Target, a helix-turn-helix domain-containing protein from Anaerotignum: MFVFVLLYLAQQEQAHKKVFQKDLEQEFQISKATVSRMLSRMEKKNLVRRKGNGEDARFKWIIMTAYSRKMIPDLKKAEEQLECTVLDGFSKKDKDVLLSCIAKMEHNLLKSNK
Starting binder, a 73-residue minibinder: SKYPRTAEAIYNIGLALVEAAPEEAGSEHPEDDYEEGEQYLKASAKKYSSSEDGVIKLLLISLKLYLSIKIFN

Predicted starting complex, target first:
């Protein structure tokens, strides 16, 4: 999950947008409690920090640390390599066959599951 | 949606990956890694069940969640 959050923060920063905890809840459809724990774990790993005035975490925005900013090019490369590796050699016809096979497996599960 | 059963099958595969990855990586908080991944997979399965490209994206999301857990543990 951390990769998705870091790449989202990088994208929003490039668009000059502040990211609040509520924005992560909405973008990823993850509960408030789960996002709060996730952000705390990311802070402990020095991946993000909170910025802003006051004590209320809802009004602080999330930013990348210098450490995680340096990771962004490598994370993008890893994501691109995963997509290329998994789909390497797959034509549109091959993808259609894969989806047909998945649908057939689903049909067999429904037939055996009553 | 056009692919509700296919999306459900991919979702279950993704859950198995997200459940296995924290233990394989020696995560300090495997329950939190699982909870984060599970919630995002559930939302993604609902969002991406309407097209061929959508269910392929759901599969890639599953693999990226697995990768993310491995990278940061």
């Amino acid at each position: 999950m951390f990769v998705f959050v870091l790449l989202y923060l990088a994208q929003q920063e490039q668009a000059h947008k502040k990211v609040f905890q509520k924005d992560l809840e909405q973008e990823f459809q993850i509960s408030k409690a789960t996002v709060s724990r996730m952000l705390s774990r990311m802070e402990k790993k020095n991946l993000v920090r909170r910025k802003g005035n006051g004590e209320d975490a809802r009004f602080k925005w999330i930013i990348m640390t210098a450490y995680s900013r340096k990771m962004i090019p490598d994370l993008k490369k890893a994501e691109e390599q995963l997509e290329c590796t998994v789909l390497d050699g797959f034509s549109k016809k091959d993808k259609d066959v894969l989806l047909s096979c998945i649908a057939k497996m689903e049909h067999n599960l429904l037939k055996s599951n009553k | 949606s056009k692919y509700p059963r296919t999306a459900e099958a991919i979702y279950n595969i993704g859950l198995a990956l997200v459940e296995a990855a924290p233990e394989e990586a020696g995560s300090e908080h495997p329950e939190d890694d699982y909870e984060e991944g599970e919630q995002y997979l559930k939302a993604s399965a609902k969002k991406y069940s309407s097209s061929e490209d959508g269910v392929i994206k759901l599969l890639l999301i599953s693999l990226k969640l697995y990768l993310s857990i491995k990278i940061f543990n």

Structures and binding effects alike are computed here, not measured, so experiments could tell a different story.

The binder has three helices. Helix 1 lies near the target's Ile102, Glu106 and Leu110. Helix 2 faces a stretch from Phe28 to Arg41, where greasy residues sit beside the basic Arg37 and Arg41. Helix 3 runs along the target's first residues, Met1 to Phe4, and past Met71, Leu75, Leu82 and Leu99, with lysines and acids scattered between them. Each mutant is built from the best design so far, and replaces it only if it is predicted to bind better.

Q: Is the Arg5Pro variant, changed in helix 1, predicted to be the better binder here?

A: No, it is predicted worse. In the best design so far, Arg5 lies against the target's Glu106 and Leu110, and its backbone hydrogen-bonds to Glu106. Pro5 keeps only a faint touch on Glu106, although the binder's Ala9 now meets that residue. Losing a positive side chain beside an acidic one probably hurts.

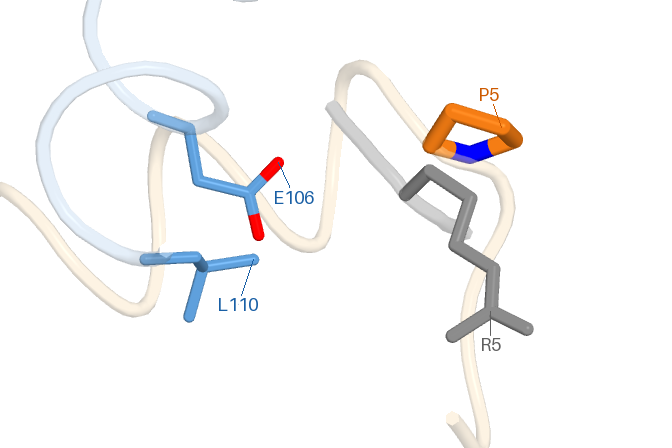
Arg5Pro in close-up, with the old side chain gray, the new one orange, and the target's Glu106 and Leu110 blue. These views use one predicted model apiece and draw its polar contacts as dashes; some don't hold up in repeat predictions, and the text doesn't count them.

Q: If you have time, could you check for me whether Glu52Phe and Leu63Tyr in helix 3, with Asn73His in the end loop, give the target a stronger partner than the best design so far?

A: No, a weaker one is predicted. Glu52 has a salt bridge with the target's Lys92; Phe52 gives that up and rests on Lys95, Leu98 and Leu99. Tyr63 keeps Leu82 but loses Val86, while the backbone of His73 gains a hydrogen bond to Lys45. Losing the negative charge beside Lys92 may be the cost, but the three substitutions can't be separated.

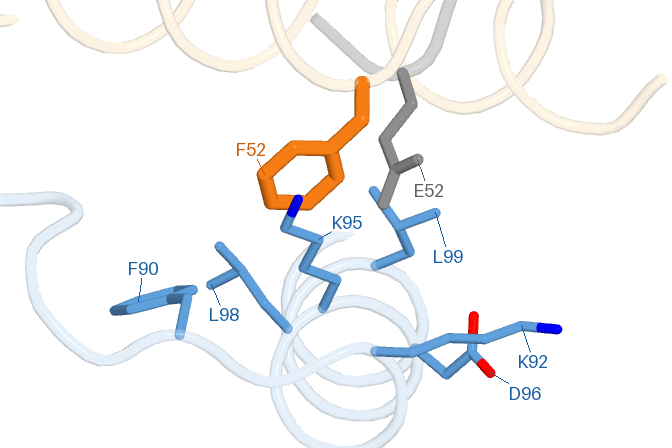
Glu52Phe in close-up, with the target's Phe90, Lys92, Lys95, Asp96, Leu98 and Leu99.

Q: How's binding affected by Glu36Gln, in the middle of helix 2?

A: Negatively, by prediction. Gln36 still sits against the target's Met1, Thr34 and Met38, and still reaches Arg41, but with a hydrogen bond where Glu36 has a salt bridge. The shape is nearly the same and the charge is gone, so the charge itself probably matters next to this arginine.

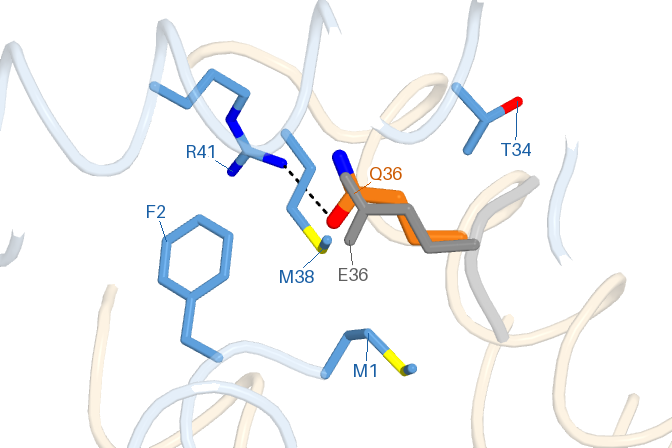
Glu36Gln in close-up, with the target's Met1, Phe2, Thr34, Met38 and Arg41.

Q: Evaluate the effect of Phe72Ser, near the end of helix 3, on the affinity of the binder for the target.

A: Predicted affinity decreases. Phe72 fills a greasy pocket formed by the target's Phe2, Val3, Leu6, Leu47, Met71 and Leu75. Ser72 meets only Phe2, though its backbone keeps the hydrogen bond to Lys45. A small polar side chain probably leaves this pocket poorly filled.

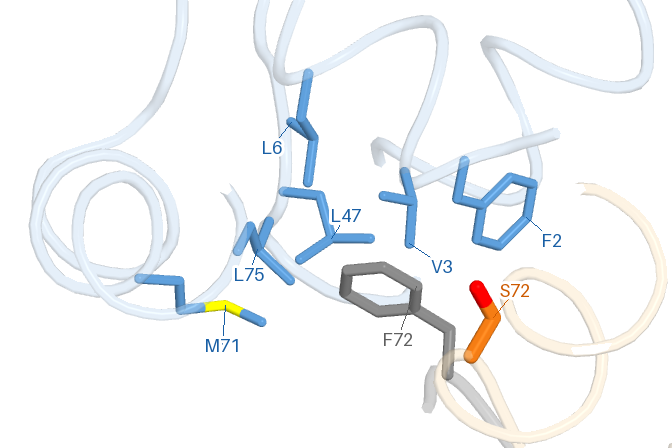
Phe72Ser in close-up, with the target's Phe2, Val3, Leu6, Leu47, Met71 and Leu75.

Q: Could you possibly give me your verdict on Ser68Arg, one turn earlier in helix 3: a help, a hindrance, or neither for binding the target?

A: A hindrance, and a large one by prediction. The side chain of Ser68 hydrogen-bonds to the backbone of the target's Met1, Phe2 and Val3, and also rests on Val3. Arg68 can't be placed with confidence, so its own contacts are unknown. Arginine is probably too bulky for a spot that serine fits closely.

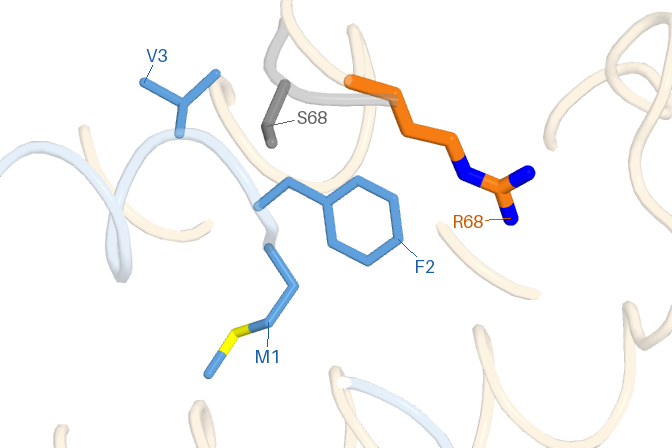
Ser68Arg in close-up, with the target's Met1, Phe2 and Val3.

Q: Is the mutant with Asp33Glu and Tyr40Phe in helix 2, plus Lys64Leu in helix 3, predicted to be the better binder here?

A: Yes, it is predicted better, and all three substitutions carry forward. Glu33 keeps the salt bridge that Asp33 has with the target's Arg41. Phe40 stays against Met1, Phe4 and Phe28 and adds Ile30. Lys64 has salt bridges with Glu79 and Glu83; Leu64 trades them for Val3, while keeping Phe4 and Leu82. Greasier side chains may suit these greasy neighbors, but nothing here shows which substitution earns the gain.

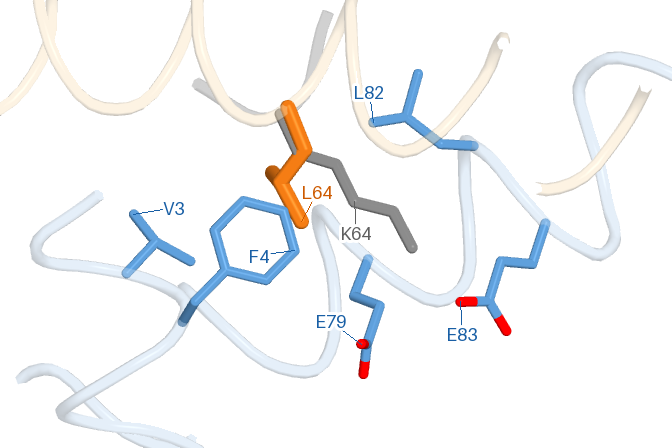
Lys64Leu in close-up, with the target's Val3, Phe4, Glu79, Leu82 and Glu83.

Q: If you have time, could you check for me whether Glu8Asp in helix 1, with Ile61Leu and Phe72Gln in helix 3, gives the target a stronger partner than the best design so far?

A: No, a much weaker one is predicted. Gln72 keeps Phe2 and hydrogen-bonds to its backbone, but loses the target's Val3, Leu6, Leu47 and Met71. Leu61 has only a light touch on Phe4, where Ile61 sits firmly, and Asp8 comes close to Glu106, a like charge. A polar side chain in the Phe72 pocket is a likely part of the cost, though the other two may add to it.

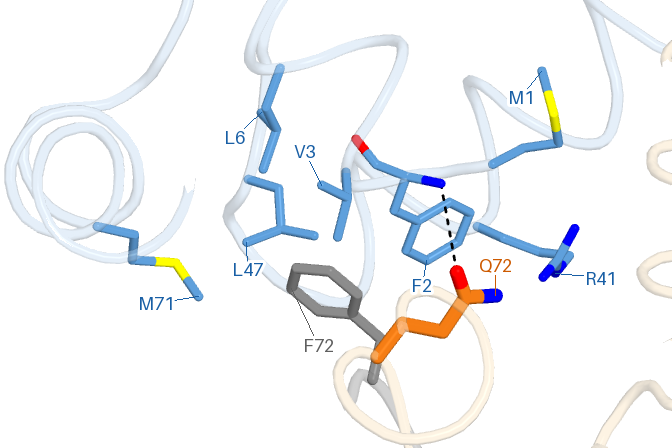
Phe72Gln in close-up, with the target's Met1, Phe2, Val3, Leu6, Arg41, Leu47 and Met71.

Q: How's binding affected by Glu8Gln in helix 1, Glu36Lys in helix 2 and Leu64Met in helix 3, made together?

A: Negatively, and strongly so by prediction. Lys36 still lies on the target's Met1 and Met38 but has no salt bridge with Arg41, and the binder's Glu33 loses its own bridge there too, while Asp32 gains one. Met64 swaps Val3 for Glu79, and Gln8 changes little. A positive charge facing Arg41 is the likeliest problem, but the mutant doesn't isolate it.

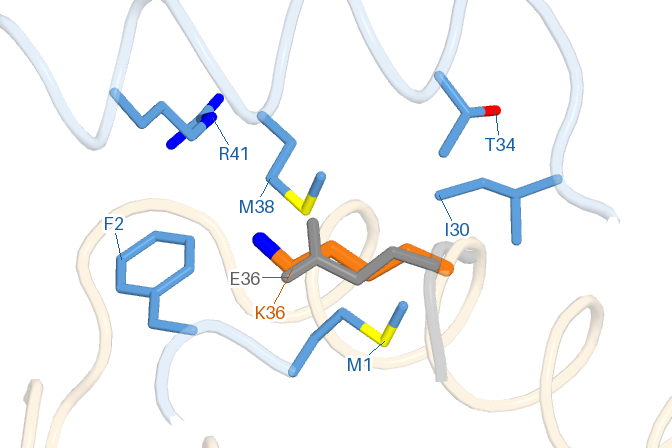
Glu36Lys in close-up, with the target's Met1, Phe2, Ile30, Thr34, Met38 and Arg41.

Q: Evaluate the effect of Asn73Tyr, at the binder's last residue, on the affinity of the binder for the target.

A: Affinity is predicted to decrease. Asn73 has only a glancing contact with the target's Lys45. Tyr73 rests on Lys45 and adds a hydrogen bond to Arg41, so on paper it gains. The contacts don't explain this result.

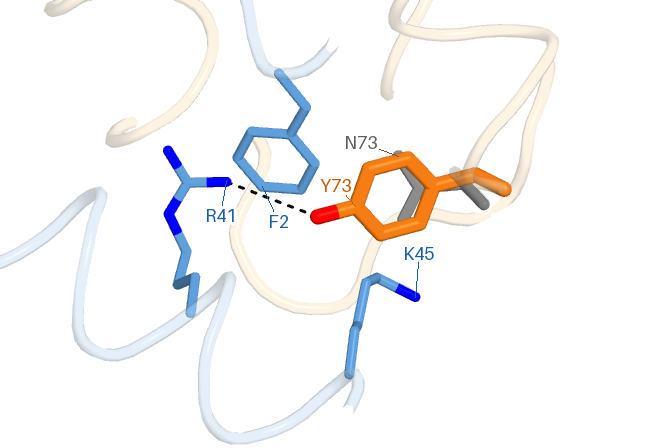
Asn73Tyr in close-up, with the target's Phe2, Arg41 and Lys45.

Q: Could you possibly give me your verdict on Phe40Arg, in helix 2: a help, a hindrance, or neither for binding the target?

A: A hindrance, predicted to be a large one. Phe40 sits among the target's Met1, Phe4, Phe28 and Ile30; Arg40 keeps only Met1 and Phe28. Elsewhere, the binder's Lys57 loses its salt bridge with Glu83. A charged side chain is probably a poor match for such a greasy patch.

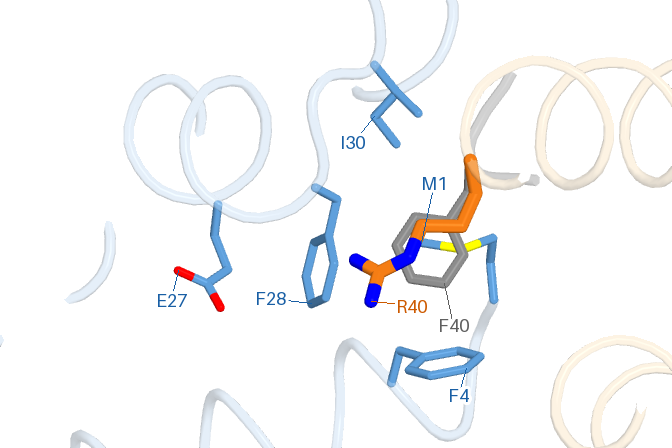
Phe40Arg in close-up, with the target's Met1, Phe4, Glu27, Phe28 and Ile30.

Q: Is the Leu59Phe variant, changed in helix 3, predicted to be the better binder here?

A: Yes, it is predicted better, and Phe59 carries forward. Leu59 and Phe59 both rest on the target's Ile102. Around them, the binder's Asp53 gains a salt bridge with Lys95 and Ile56 moves from Leu99 to Lys95, while Thr6 loses Leu99 and Leu60 loses Glu83. The larger aromatic ring may simply cover Ile102 better.

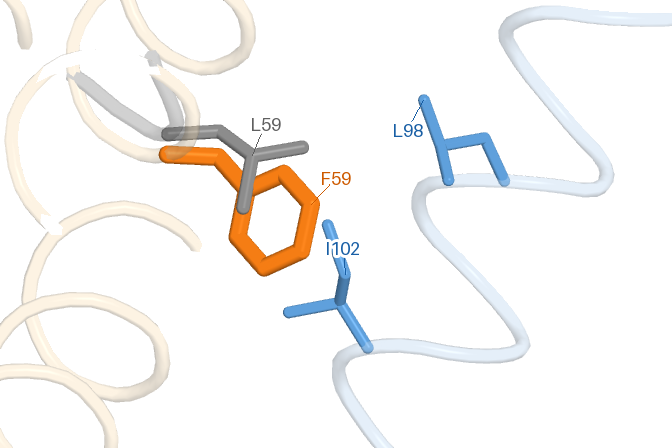
Leu59Phe in close-up, with the target's Leu98 and Ile102.

Q: If you have time, could you check for me whether Glu52Pro, in helix 3, gives the target a stronger partner than the best design so far?

A: No, the prediction is a weaker one. Glu52 now touches the target's Lys92 and Lys95 and has a salt bridge with Lys92, despite the like charge of Asp96 nearby. Pro52 leaves both lysines and meets Leu99 instead. Loss of the negative charge is a likely reason.

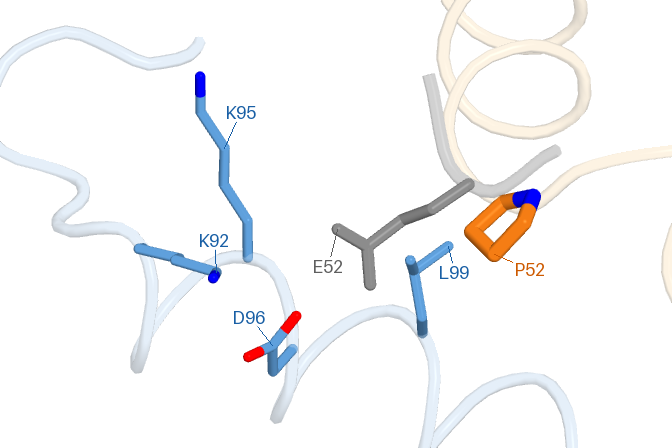
Glu52Pro in close-up, with the target's Lys92, Lys95, Asp96 and Leu99.

Q: How's binding affected by Asn12His, in helix 1?

A: Negatively, the model predicts. Asn12 lies against the target's Glu106 and hydrogen-bonds to it; His12 makes no lasting contact with the target. Nearby, the binder's Ile13 loses Glu106 and Ala16 loses Leu109. The larger ring probably fits less well here than the compact amide.

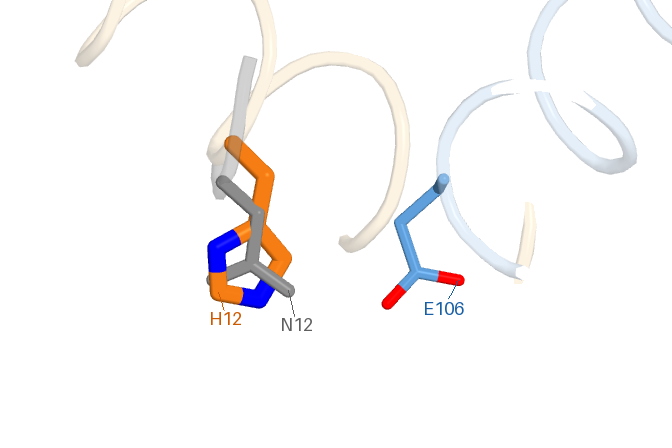
Asn12His in close-up, with the target's Glu106.

Q: Evaluate the effect of Ser44Ala, in helix 2, on the affinity of the binder for the target.

A: No discernible effect on affinity is predicted, and the best design so far keeps Ser44. Neither side chain has a lasting contact with the target, so a small change at this position probably has little to act on.

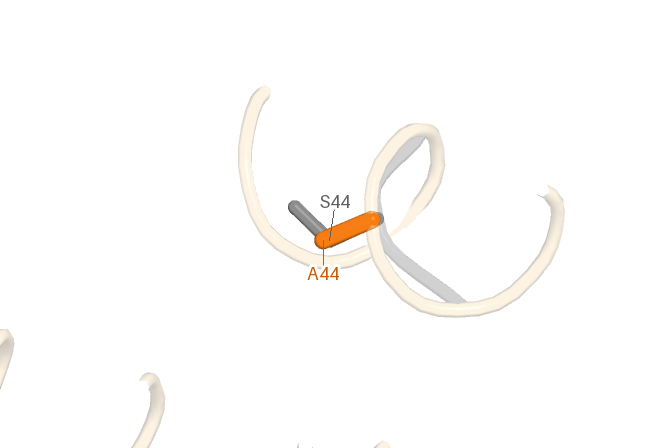
Ser44Ala in close-up, with no target residue near enough to be drawn.

Q: Could you possibly give me your verdict on Gln39Glu in helix 2, with Glu52Arg and Leu64Ala in helix 3: a help, a hindrance, or neither for binding the target?

A: A hindrance, and predicted to be a severe one. Glu39 keeps the neighbors of Gln39, the target's Ile30, Ser31 and Thr34, and its hydrogen bonds there. Arg52 puts a positive charge next to Lys92 in place of a salt bridge. Ala64 holds on to Phe4 but loses Val3 and Leu82. The like charges at Lys92 probably hurt, though the shortened side chain at 64 may matter as well.

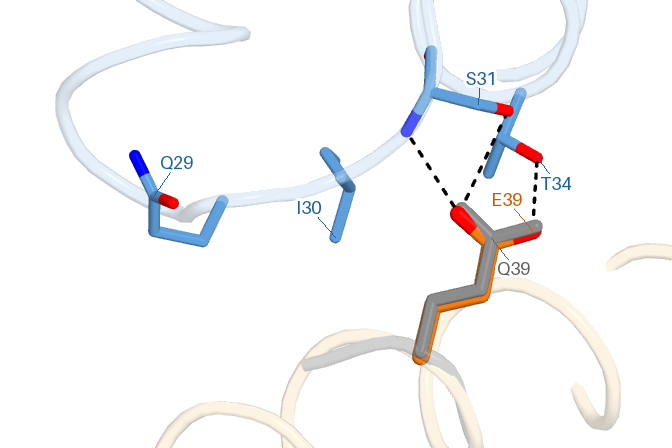
Gln39Glu in close-up, with the target's Gln29, Ile30, Ser31 and Thr34.

Q: Is the Val55Asn variant, changed in helix 3, predicted to be the better binder here?

A: No, it is predicted worse. Val55 and Asn55 both rest on the target's Leu99. The binder's Thr6 and Ile56 even gain Leu99, and Leu60 gains Leu87, while Ile13 loses Ile102. A polar side chain is probably a poorer partner for a leucine than valine is.

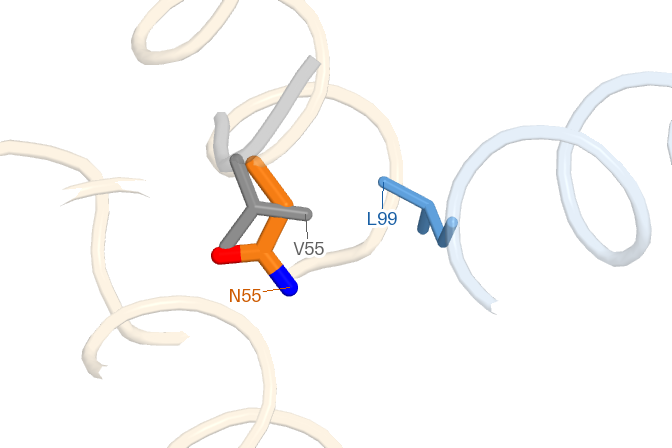
Val55Asn in close-up, with the target's Leu99.

Q: If you have time, could you check for me whether Ala9Phe, in helix 1, gives the target a stronger partner than the best design so far?

A: No, a far weaker one is predicted. Ala9 touches only the target's Glu106, whereas Phe9 reaches Ile102, Met105, Glu106 and Leu109. Yet the binder's Asn12 loses its contact and hydrogen bond with Glu106, and Ile13 loses Ile102. The bulky ring probably crowds out neighbors that already fit.

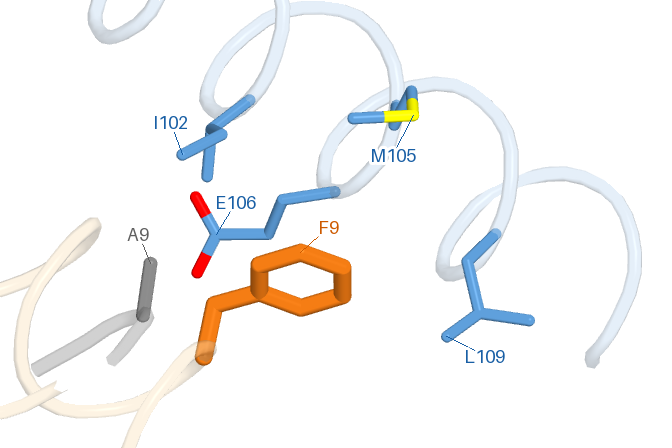
Ala9Phe in close-up, with the target's Ile102, Met105, Glu106 and Leu109.

Q: How's binding affected by Thr6Ser and Ile13Leu in helix 1, together with Glu52Ala in helix 3?

A: Negatively, as predicted by the model. Ile13 rests on the target's Ile102, Met105 and Glu106, and Leu13 holds none of them. Ala52 loses Lys92 and Lys95, salt bridge included, and only grazes Leu99. Thr6 has a slight touch on Leu99 that Ser6 lacks. The missing charge at 52 is a plausible cause, but so is the lost contact at 13.

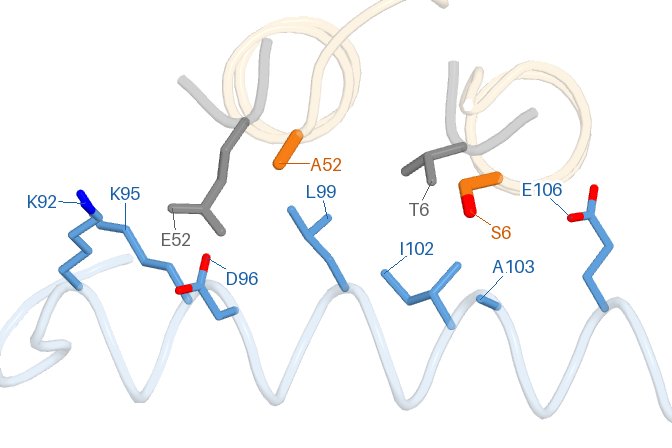
Thr6Ser and Glu52Ala in close-up, with the target's Lys92, Lys95, Asp96, Leu99, Ile102, Ala103 and Glu106.

Q: Evaluate the effect of Asp53Glu, Lys57Phe and Phe59Met, all in helix 3, on the affinity of the binder for the target.

A: Affinity decreases, according to the prediction. Asp53 has a salt bridge with the target's Lys95, and Glu53 does not. Met59 loses the contact that Phe59 has with Ile102, and Phe57 gives up a slight touch on Glu83. Losing the aromatic ring at 59 may contribute, but the three substitutions can't be told apart.

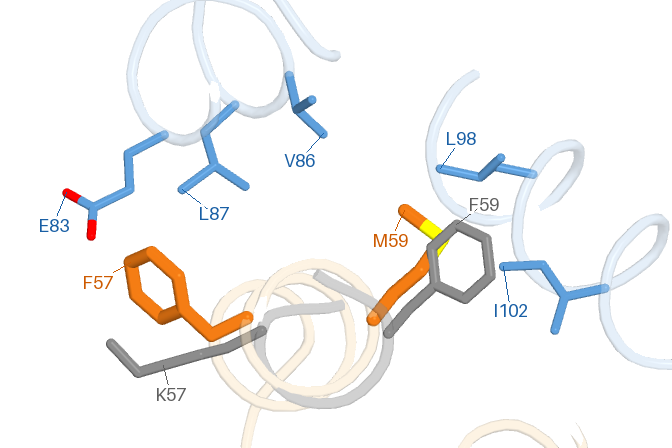
Lys57Phe and Phe59Met in close-up, with the target's Glu83, Val86, Leu87, Leu98 and Ile102.

The overall best is therefore the mutant carrying Asp33Glu, Tyr40Phe, Lys64Leu and Leu59Phe, and it is predicted to bind far better than the starting design.

Final binder: SKYPRTAEAIYNIGLALVEAAPEEAGSEHPEDEYEEGEQFLKASAKKYSSSEDGVIKLFLISLLLYLSIKIFN

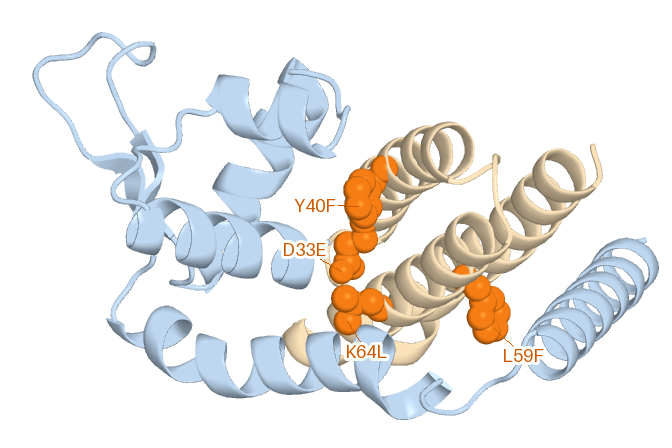
The whole final complex, with the target pale blue, the binder pale orange, and the side chains that differ from the start shown as orange spheres.

So what does this target want from a binder? At the target's first residues, the predictions favor a large aromatic at binder position 72, where serine alone does worse and glutamine, in company, much worse. They favor a small serine at 68, with arginine the one to avoid. At 40 they favor an aromatic, and arginine is again a poor choice. Leucine at 64 belongs to the best design, but its share of the credit is unproven, since every change there comes with others.

Near the target's basic residues, the predictions favor acids: Glu36 facing Arg41, and Glu52 beside Lys92. Neutralizing Glu36 costs predicted binding by itself, and no replacement at 52 helps, though only proline is tested there alone. Glu33 also bridges to Arg41, but its benefit over aspartate is not isolated.

Along the target's Leu99 to Leu109, the predictions favor phenylalanine at 59, valine at 55, and a compact alanine at 9 with asparagine at 12. Bulk at 9 is best avoided, even though it adds contacts. More contact is not always better: tyrosine at 73 gains some too, and is still predicted to bind less well.